The target was the UPF0173 metal-dependent hydrolase CMJ57_05685 from Planctomycetota, or possibly one domain of it: MPLKITYHGHSTFLLDDGTHRLLLDPFHDDNPSCTTPAEAIQCTHILVSHGHEDHMADAANIALRCKATVFATHEITTYLGEQGVTDLEPGNTGGCIQAPFGSIDFTPALHSSSFQGRYMGDPLGAVITMGGHRTYFAGDTALFSDMKLIKTLYRPDIAILPIGDRFTMGPKHAAMAAEWISPRLVIPCHYNTWDPIRVDHQLFNPAGIETRFLEPGQTLETESIS

The starting binder was this nanobody, numbered sequentially like the target: EVQLVESGGGVVQPGGSLRLSCAASGFDIELYDMYWYRQAAGIERELIASIFMVNFTRYVDSVKGRFTISRDNSENTMYLQMNSLRAEDTGLYYCAAEARGAAAAPSRGDLLYWGQGTLVTVSS

Structure prediction before any mutation:
């Protein structure tokens, strides 16, 4: 079975290879763009890019209910352990963790990472090897020149990039990132959730790269990519 | 320069109410995550309420249902409405602010900008 990618709004995605379900940056119940409550989500694994509320608000409750394995920084996994989560896989920038679905390679991100004033490690991106694809989930980040290393080191065929501006790359900077990385497919995220990150998404137009603007709740099946 | 100034503290009887204010300057509070902390004598500061992004709020269990955090972006001021006050609510109340994105922290090792605190005393 190829990879199914479900967008839940903001930066929340569910990757499903038919056996494993990896939930990225869980933000459901308080997410204005999300139509799926946290209690309805079934997953085997969770990845948290950084510790801001809008990227991990539902990580603990979903992990506890699903008995999911959580991949994140040491600091975030320590916090989740305090919340009762037991299956924790800490990593950090530049490291790789092997998983039943494939692997997660942690990448740099230029952002910040804290939770209610508590340091949550460096903000992360990740290249996820799953379902026959290498998906670059950038997390929240500015544009930075070392993004060219993502192509060199990992050759992702799918990239998920923030375009909301103000706190991350905006549409034009993210288009440059996409062109440097050269995936087959790019999925923009982290935009129009709230007024401060409202952008004209049509300005995100990376040359020569297929772009899919998913609606919250929409599932993309990688078999349909040509 | 970033500054936070709390006001509205005072002496109140159990069951009473107070409204704290946190006036901010040097930044737009709409773009920051904002917090209320309290510190009882001999105890470390504890987070009690937060407001992030537009108007999403979080509370610790001990104040949930009794305290309401809010902000008025046009006055660049955050508030804490405290109802049904109890003796254990006595302490110094601080507002704090945290930038999102690549913004620099206020100092090495300190992620938050802090006010000077306002004293709340709940006594019978």
């Amino acid at each position: 079975m190829p990879l199914k990618i479900t967008y839940h709004g903001h930066s929340t995605f569910l990757l499903d290879d038919g056996t494993h379900r990896l939930l990225l940056d869980p933000f459901h119940d308080d997410n204005p763009s999300c139509t799926t409550p946290a209690e309805a989500i079934q997953c085997t694994h969770i990845l948290v890019s950084h510790g801001h509320e809008d990227h991990m608000a539902d990580a603990a409750n979903i992990a506890l209910r699903c008995k999911a394995t959580v991949f994140a920084t040491h600091e975030i996994t320590t916090y989740l352990g305090e919340q009762g989560v037991t299956d924790l896989e800490p990593g950090n920038t530049g490291g790789c963790i092997q998983a039943p679905f494939g692997s997660i390679d942690f990448t740099p991100a230029l952002h910040s990472s804290s939770f209610q004033g508590r340091y949550m490690g460096d903000p992360l991106g990740a290249v996820i090897t799953m379902g026959g694809h290498r998906t670059y989930f950038a997390g929240d980040t500015a544009l930075f020149s070392d993004m060219k290393l993502i192509k060199t080191l990992y050759r992702p065929d799918i990239a998920i990039l923030p375009i909301g501006d103000r706190f991350t790359m905006g549409p034009k900077h993210a288009a440059m990132a996409a062109e440097w990385i050269s995936p087959r497919l790019v999925i923009p995220c982290h935009y129009n959730t709230w007024d401060p990150i409202r952008v004209d998404h049509q300005l995100f137009n990376p040359a020569g790269i297929e772009t899919r603007f998913l609606e919250p709740g929409q599932t993309l099946e990688t078999e349909s990519i040509s | 320069e970033v500054q936070l100034v709390e006001s509205g503290g005072g002496v109140v009887q159990p069951g009473g109410s107070l409204r704290l204010s946190c006036a901010a300057s040097g930044f737009d509070i709409e773009l920051y995550d904002m917090y209320w902390y309290r510190q009882a004598a001999g105890i470390e500061r504890e987070l009690i309420a937060s407001i992030f992004m537009v108007n999403f709020t979080r509370y610790v269990d001990s104040v949930k249902g009794r305290f309401t955090i809010s902000r008025d972006n046009s006055e660049n001021t955050m508030y804490l409405q405290m109802n049904s006050l109890r003796a254990e609510d006595t302490g110094l109340y601080y507002c704090a602010a945290e930038a999102r994105g690549a913004a620099a922290a206020p100092s090495r090792g300190d992620l938050l900008y802090w006010g000077q605190g306002t004293l709340v005393t709940v006594s019978s």

All structures and outcomes here were computed predictions, unchecked by experiment.

We begin with L31→G/F52→T, which, relative to the starting design, seemed to strongly disfavor predicted complex formation. The binder's L31, in CDR1, had rested against the target's R166, F167 and P196, and its F52, in CDR2, against the target's E53. With both side chains cut back, the nanobody could no longer be placed reliably. Lost nonpolar surface was a likely cause, though neither substitution could be blamed alone. The start remained the running best.

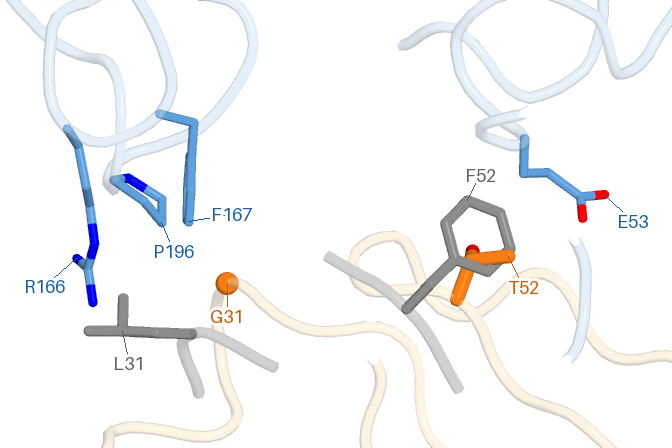
L31→G/F52→T near the target's E53, R166, F167 and P196, with old side chains in gray, new ones in orange and target residues in blue. Throughout, dashed lines are the polar contacts of just the one model drawn; some don't hold up in repeat predictions, and the text doesn't count them.

The R100→K/L112→F variant was predicted to bind worse than the running best. In the binder's CDR3, R100 had formed a salt bridge with the target's D54 and leaned on its F167, while the binder's L112 met the target's G117. The variant's position on the target was uncertain. Lysine kept the charge, so perhaps arginine's reach and flat tip mattered, or perhaps phenylalanine fitted poorly.

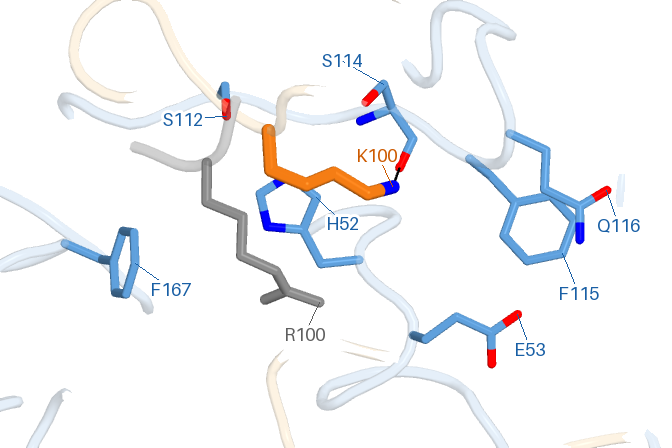
R100→K among target residues including H52, E53, S112 and F167.

As for Y35→Q/M53→S, the modelled binding was looser. The binder's Y35, in CDR1, had lain against the target's Q116, and its M53, in CDR2, against the target's W194. No dependable arrangement emerged afterwards. Both replacements were smaller and more polar, and together they may have covered the target less well.

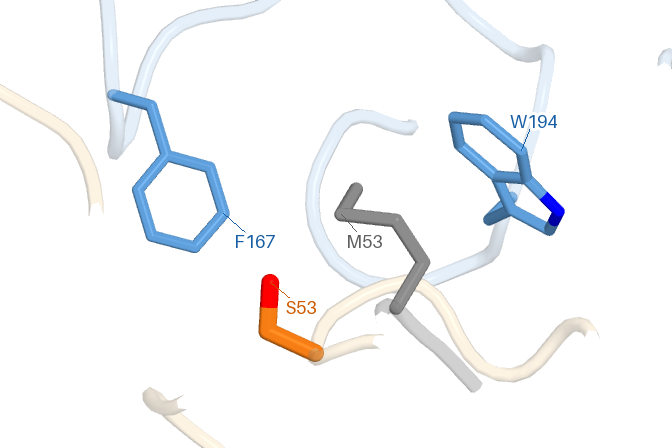
M53→S beside the target's F167 and W194.

Relative to the running best, R58→L seemed to favor complex formation in the prediction. This CDR2 arginine had made salt bridges with the target's D30 and E53, whereas leucine only grazed the target's F115 and Q116. But consider its neighbors. The binder's Y35 gained a hydrogen bond to the backbone of the target's Q116 as the framework residue Y37 lost its own. The binder's S50 also bonded to Q116, and its F52 reached the target's F115. Giving up the salt bridges may have let the nanobody settle better around that loop. This variant became the running best.

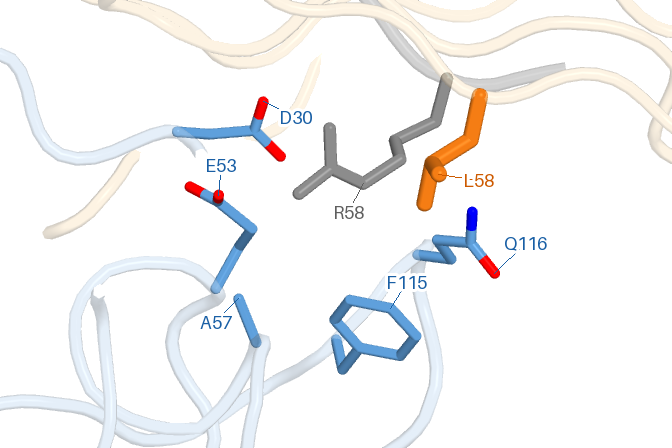
R58→L with the target's D30, E53, F115 and Q116.

The V54→S/A99→P variant was expected to bind the target better. In CDR2, V54 had simply touched the target's W194. Serine kept that contact, reached the target's F27 and hydrogen-bonded to its E53, a natural partner for a hydroxyl. In CDR3, A99 had made no lasting contact, and proline only brushed the target's S112. The new bond might have explained the gain, but so might a stiffer loop. Both substitutions were carried forward.

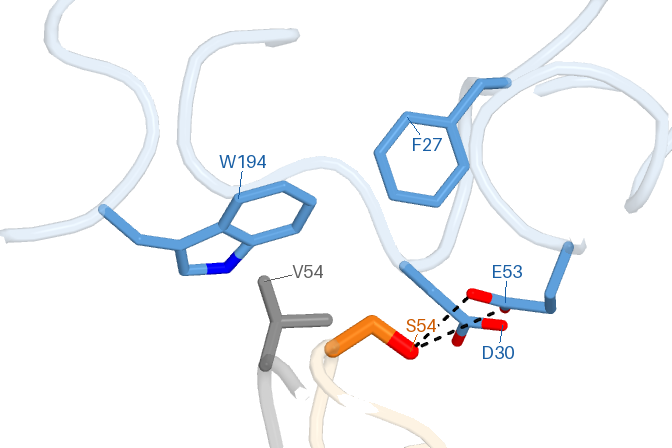
V54→S amid the target's F27, D30, E53 and W194.

With L58→I/G101→D, predicted binding was much like that of the running best. Isoleucine skimmed the target's F115 and Q116 just as leucine had. In CDR3, G101 had hydrogen-bonded through its backbone to the target's S112, which aspartate scarcely reached. However, the backbone of the binder's R100 took up a bond to S112, and its L111 gained contact with the target's G117, possibly compensating. Neither substitution was kept.

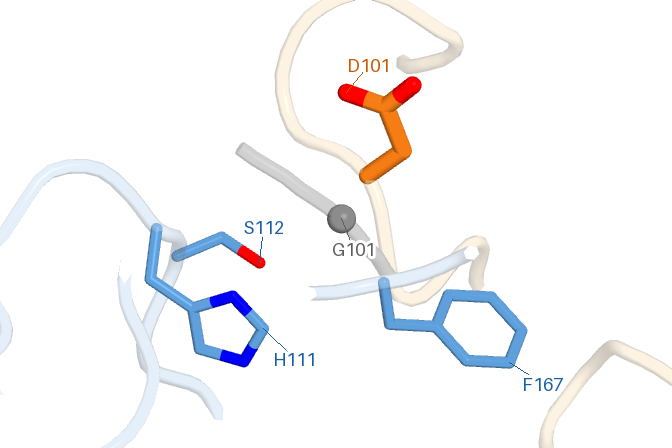
G101→D near the target's H111, S112 and F167.

Against the running best, F52→I/E98→D appeared to strongly disfavor the modelled complex. The binder's F52 had spanned the target's E53, F115 and Q116. Its E98, in CDR3, had hydrogen-bonded to the target's S114 and the backbone of G117. The variant had no trustworthy placement. These substitutions preserved hydrophobicity and charge, which suggested that the flat ring, the longer acid, or both were needed for the fit.

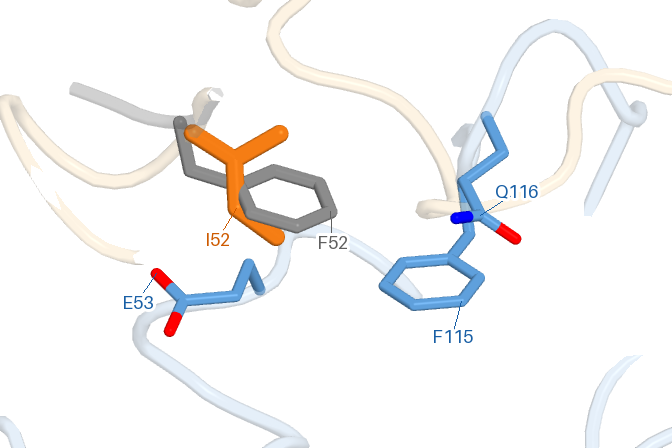
F52→I, laid onto the earlier design's pose, with the target's E53, F115 and Q116.

The R100→E variant was predicted to bind far worse. Arginine had lain against the target's H52 and F167 while pairing with its D54. Glutamate still touched H52 and F167 and even hydrogen-bonded to H52, and the binder's L111 gained contact with the target's G117. But the salt bridge was gone. Putting a negative charge near the target's acidic E53 and D54 probably outweighed the additions.

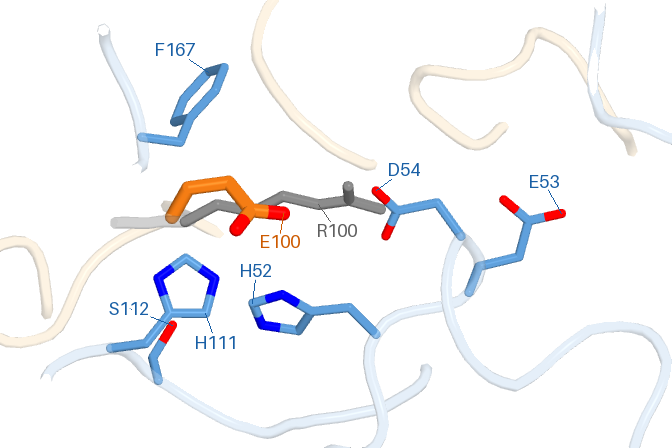
R100→E with the target's H52, E53, D54 and F167.

Turning to S50→K/F56→N, the computed binding was far looser. In CDR2, S50 had hydrogen-bonded to the target's Q116, and F56 had rested against the target's D30. The variant found no convincing position, so there were no new contacts to read. One possibility was that a long, charged lysine could not fit where serine had sat.

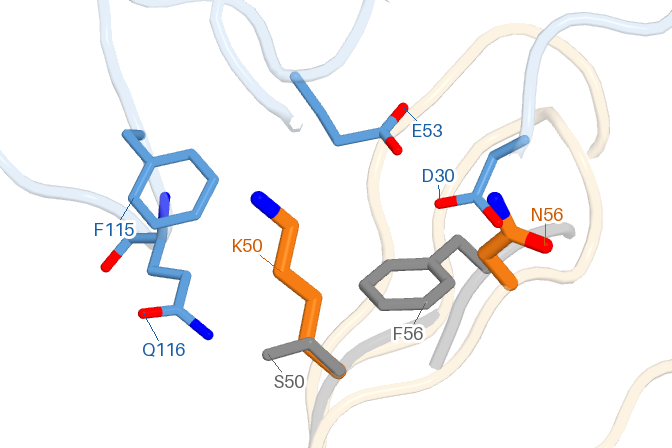
S50→K/F56→N, laid onto the earlier design's pose, near the target's D30, E53, F115 and Q116.

Relative to the running best, S50→P/L111→V seemed to weigh heavily against predicted complex formation. The binder's S50 had bonded to the target's Q116, and its L111, in CDR3, had lain along the target's R118 and Y119. Afterwards the binding geometry was unresolved. Proline removed the hydroxyl and may have distorted the strand, while valine had less reach than leucine. Either could have contributed.

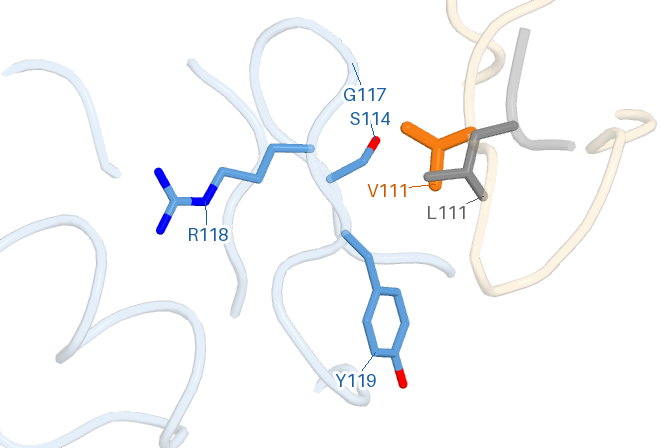
L111→V beside the target's S114, G117, R118 and Y119.

The R100→Y/G101→S variant was modelled as binding worse. Tyrosine preserved arginine's contacts with the target's H52 and F167, and its backbone bonded to the target's S112. Serine lost glycine's bond to S112 and made only glancing contact. The ring apparently could imitate arginine's flat surface, but it offered no charge to the target's D54, which may have accounted for some of the decline.

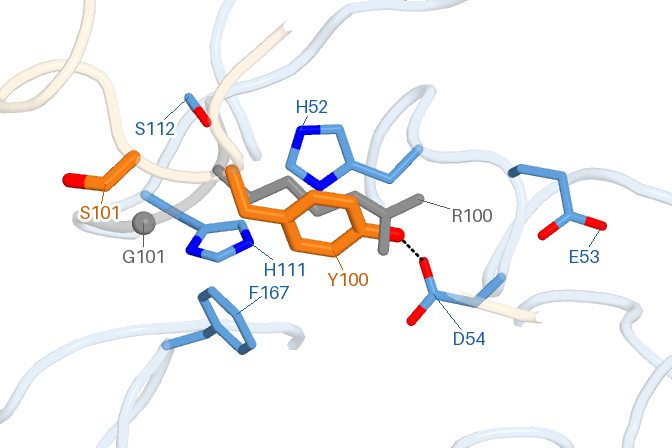
R100→Y/G101→S with the target's H52, D54, S112 and F167.

As for E30→I/F56→N, the nanobody was predicted to bind more tightly. Binder position 30, in CDR1, hardly met the target's P196 before or after. At position 56, asparagine kept phenylalanine's contact with the target's D30 and added hydrogen bonds to D30 and E53. An amide plausibly suited these acids better than a nonpolar ring, although its effect was not isolated. Both substitutions entered the running best. In hindsight, this pointed to lysine as the likelier problem in S50→K/F56→N.

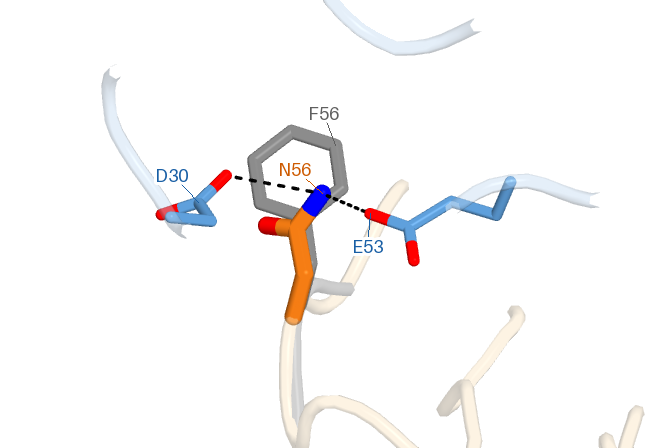
F56→N beside the target's D30 and E53.

Compared with that running best, R100→S seemed to disfavor the computed complex. Serine hydrogen-bonded to the target's H52, but gave up arginine's close fit against H52 and F167 and its salt bridge with D54. The setback was milder than glutamate's had been on the earlier background, consistent with a missing attraction costing less than an added repulsion.

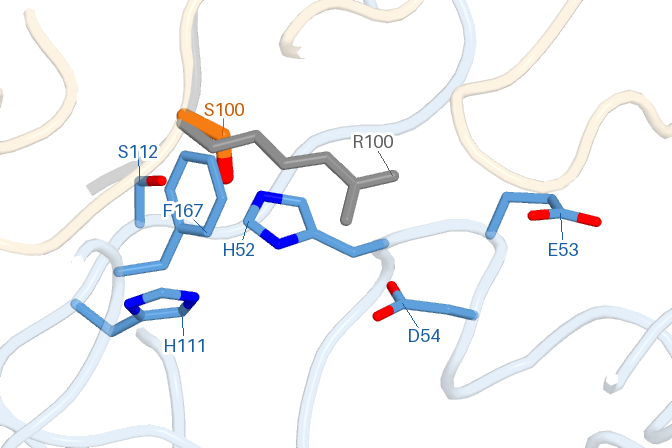
R100→S with the target's H52, D54, S112 and F167.

The L31→F/Y35→D variant was expected to bind far worse. The binder's L31 had nestled against the target's R166, F167 and P196, and its Y35 had both touched the target's Q116 and bonded to its backbone. No reliable complex remained. Aspartate was probably too short to do tyrosine's job, and phenylalanine may have crowded leucine's site, but the effects could not be separated.

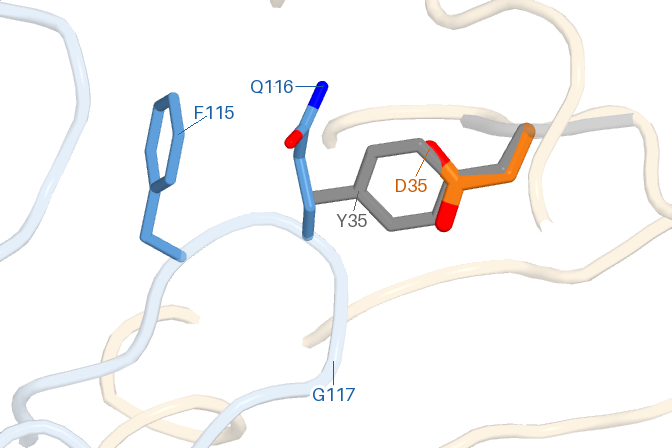
Y35→D, laid onto the earlier design's pose, with the target's F115, Q116 and G117.

With L31→T/R100→S, modelled binding was far looser. The binder's L31 and R100 had both touched the target's F167, with R100 also pairing with its D54, and without them the nanobody had no well-defined seat. Since R100→S alone had done less harm, the smaller, more polar threonine probably added a penalty of its own.

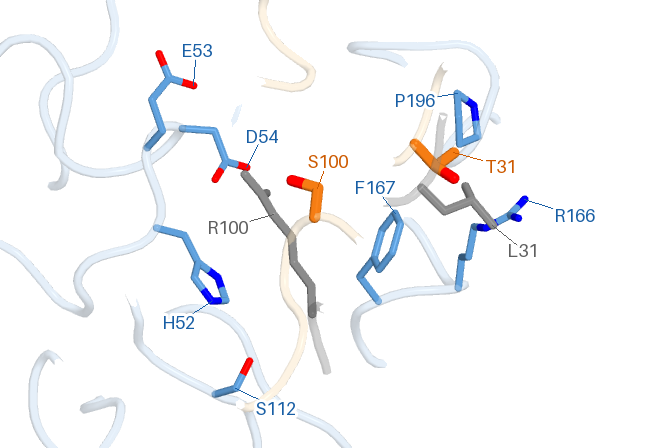
L31→T/R100→S near the target's H52, D54, R166, F167 and P196.

Relative to the running best, L112→Q seemed to leave predicted complex formation about the same. Glutamine lay against the target's G117 just as leucine had, suggesting that this CDR3 contact did not require a hydrophobic side chain. Leucine was retained.

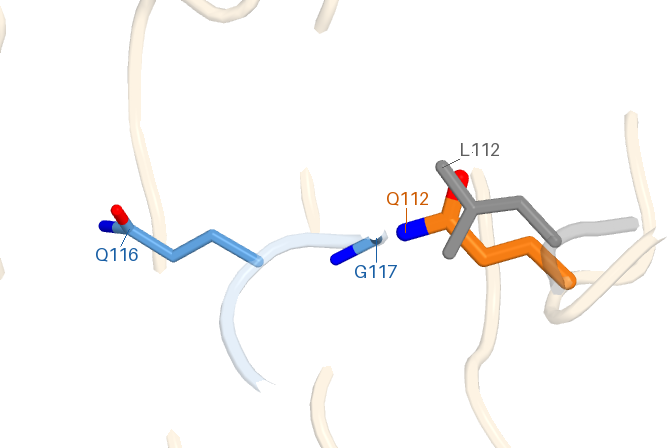
L112→Q beside the target's Q116 and G117.

The S54→T variant was predicted to bind about as well as the running best. Threonine kept the hydrogen bond to the target's E53 and leaned on that residue instead of W194. The binder's N56 meanwhile shifted its bond with the target's D30 from side chain to backbone. Either hydroxyl-bearing residue seemed to serve, and serine stayed.

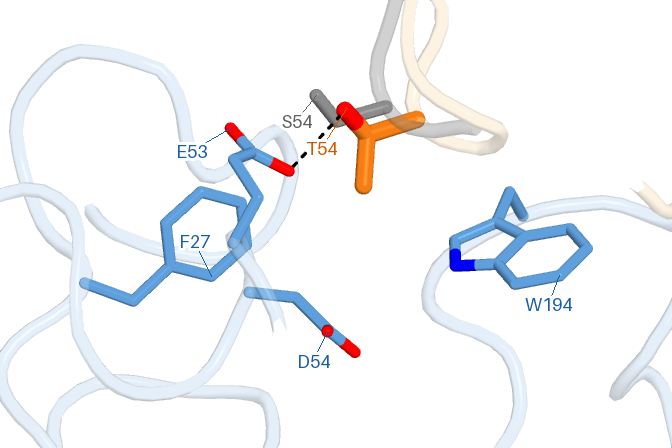
S54→T among the target's F27, E53, D54 and W194.

The overall best design therefore carried E30→I/V54→S/F56→N/R58→L/A99→P. It ranked far above the start in predicted binding, and its interface was modelled with confidence.

Its sequence was: EVQLVESGGGVVQPGGSLRLSCAASGFDIILYDMYWYRQAAGIERELIASIFMSNNTLYVDSVKGRFTISRDNSENTMYLQMNSLRAEDTGLYYCAAEPRGAAAAPSRGDLLYWGQGTLVTVSS

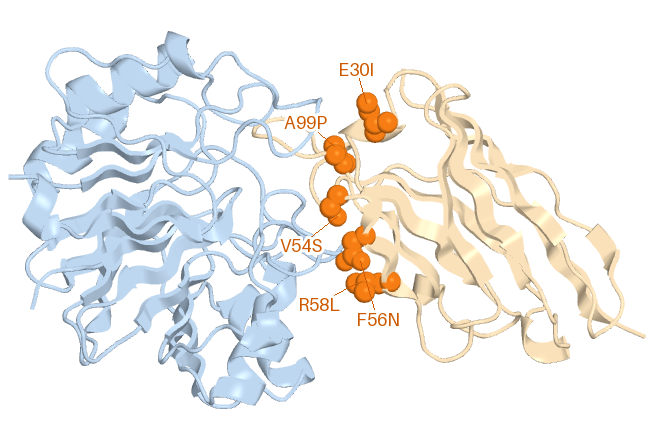
The whole final complex, with the target in pale blue, the binder in pale orange and side chains that differ from the start as orange spheres.

So what did this target want from a binder? Along the target's loop from S112 to Y119, the predictions favored a close fit with well-placed hydrogen bonds. In the best design, the binder's Y35, Y37 and small S50 bonded to the target's Q116, with L47 and the aromatic F52 alongside. The binder's E98, G101 backbone, L111 and L112 held the flanking stretches.

At the target's acidic residues, the preference depended on position. Arginine at binder position 100, pairing with the target's D54 and lying against H52 and F167, outranked every variant that replaced it. Near the target's D30 and E53, the favored designs instead used neutral donors, serine or threonine at 54 and asparagine at 56, and leucine did better than arginine at 58. The binder's L31 and M53 supplied nonpolar cover for the target's F167, W194 and P196.

The predictions argued most directly against an acid or a tiny side chain at binder position 100. With less certainty, because these came in pairs, they disfavored lysine or proline at 50, loss of the rings at 35 and 52, resizing L31, and shortening M53, E98 or L111.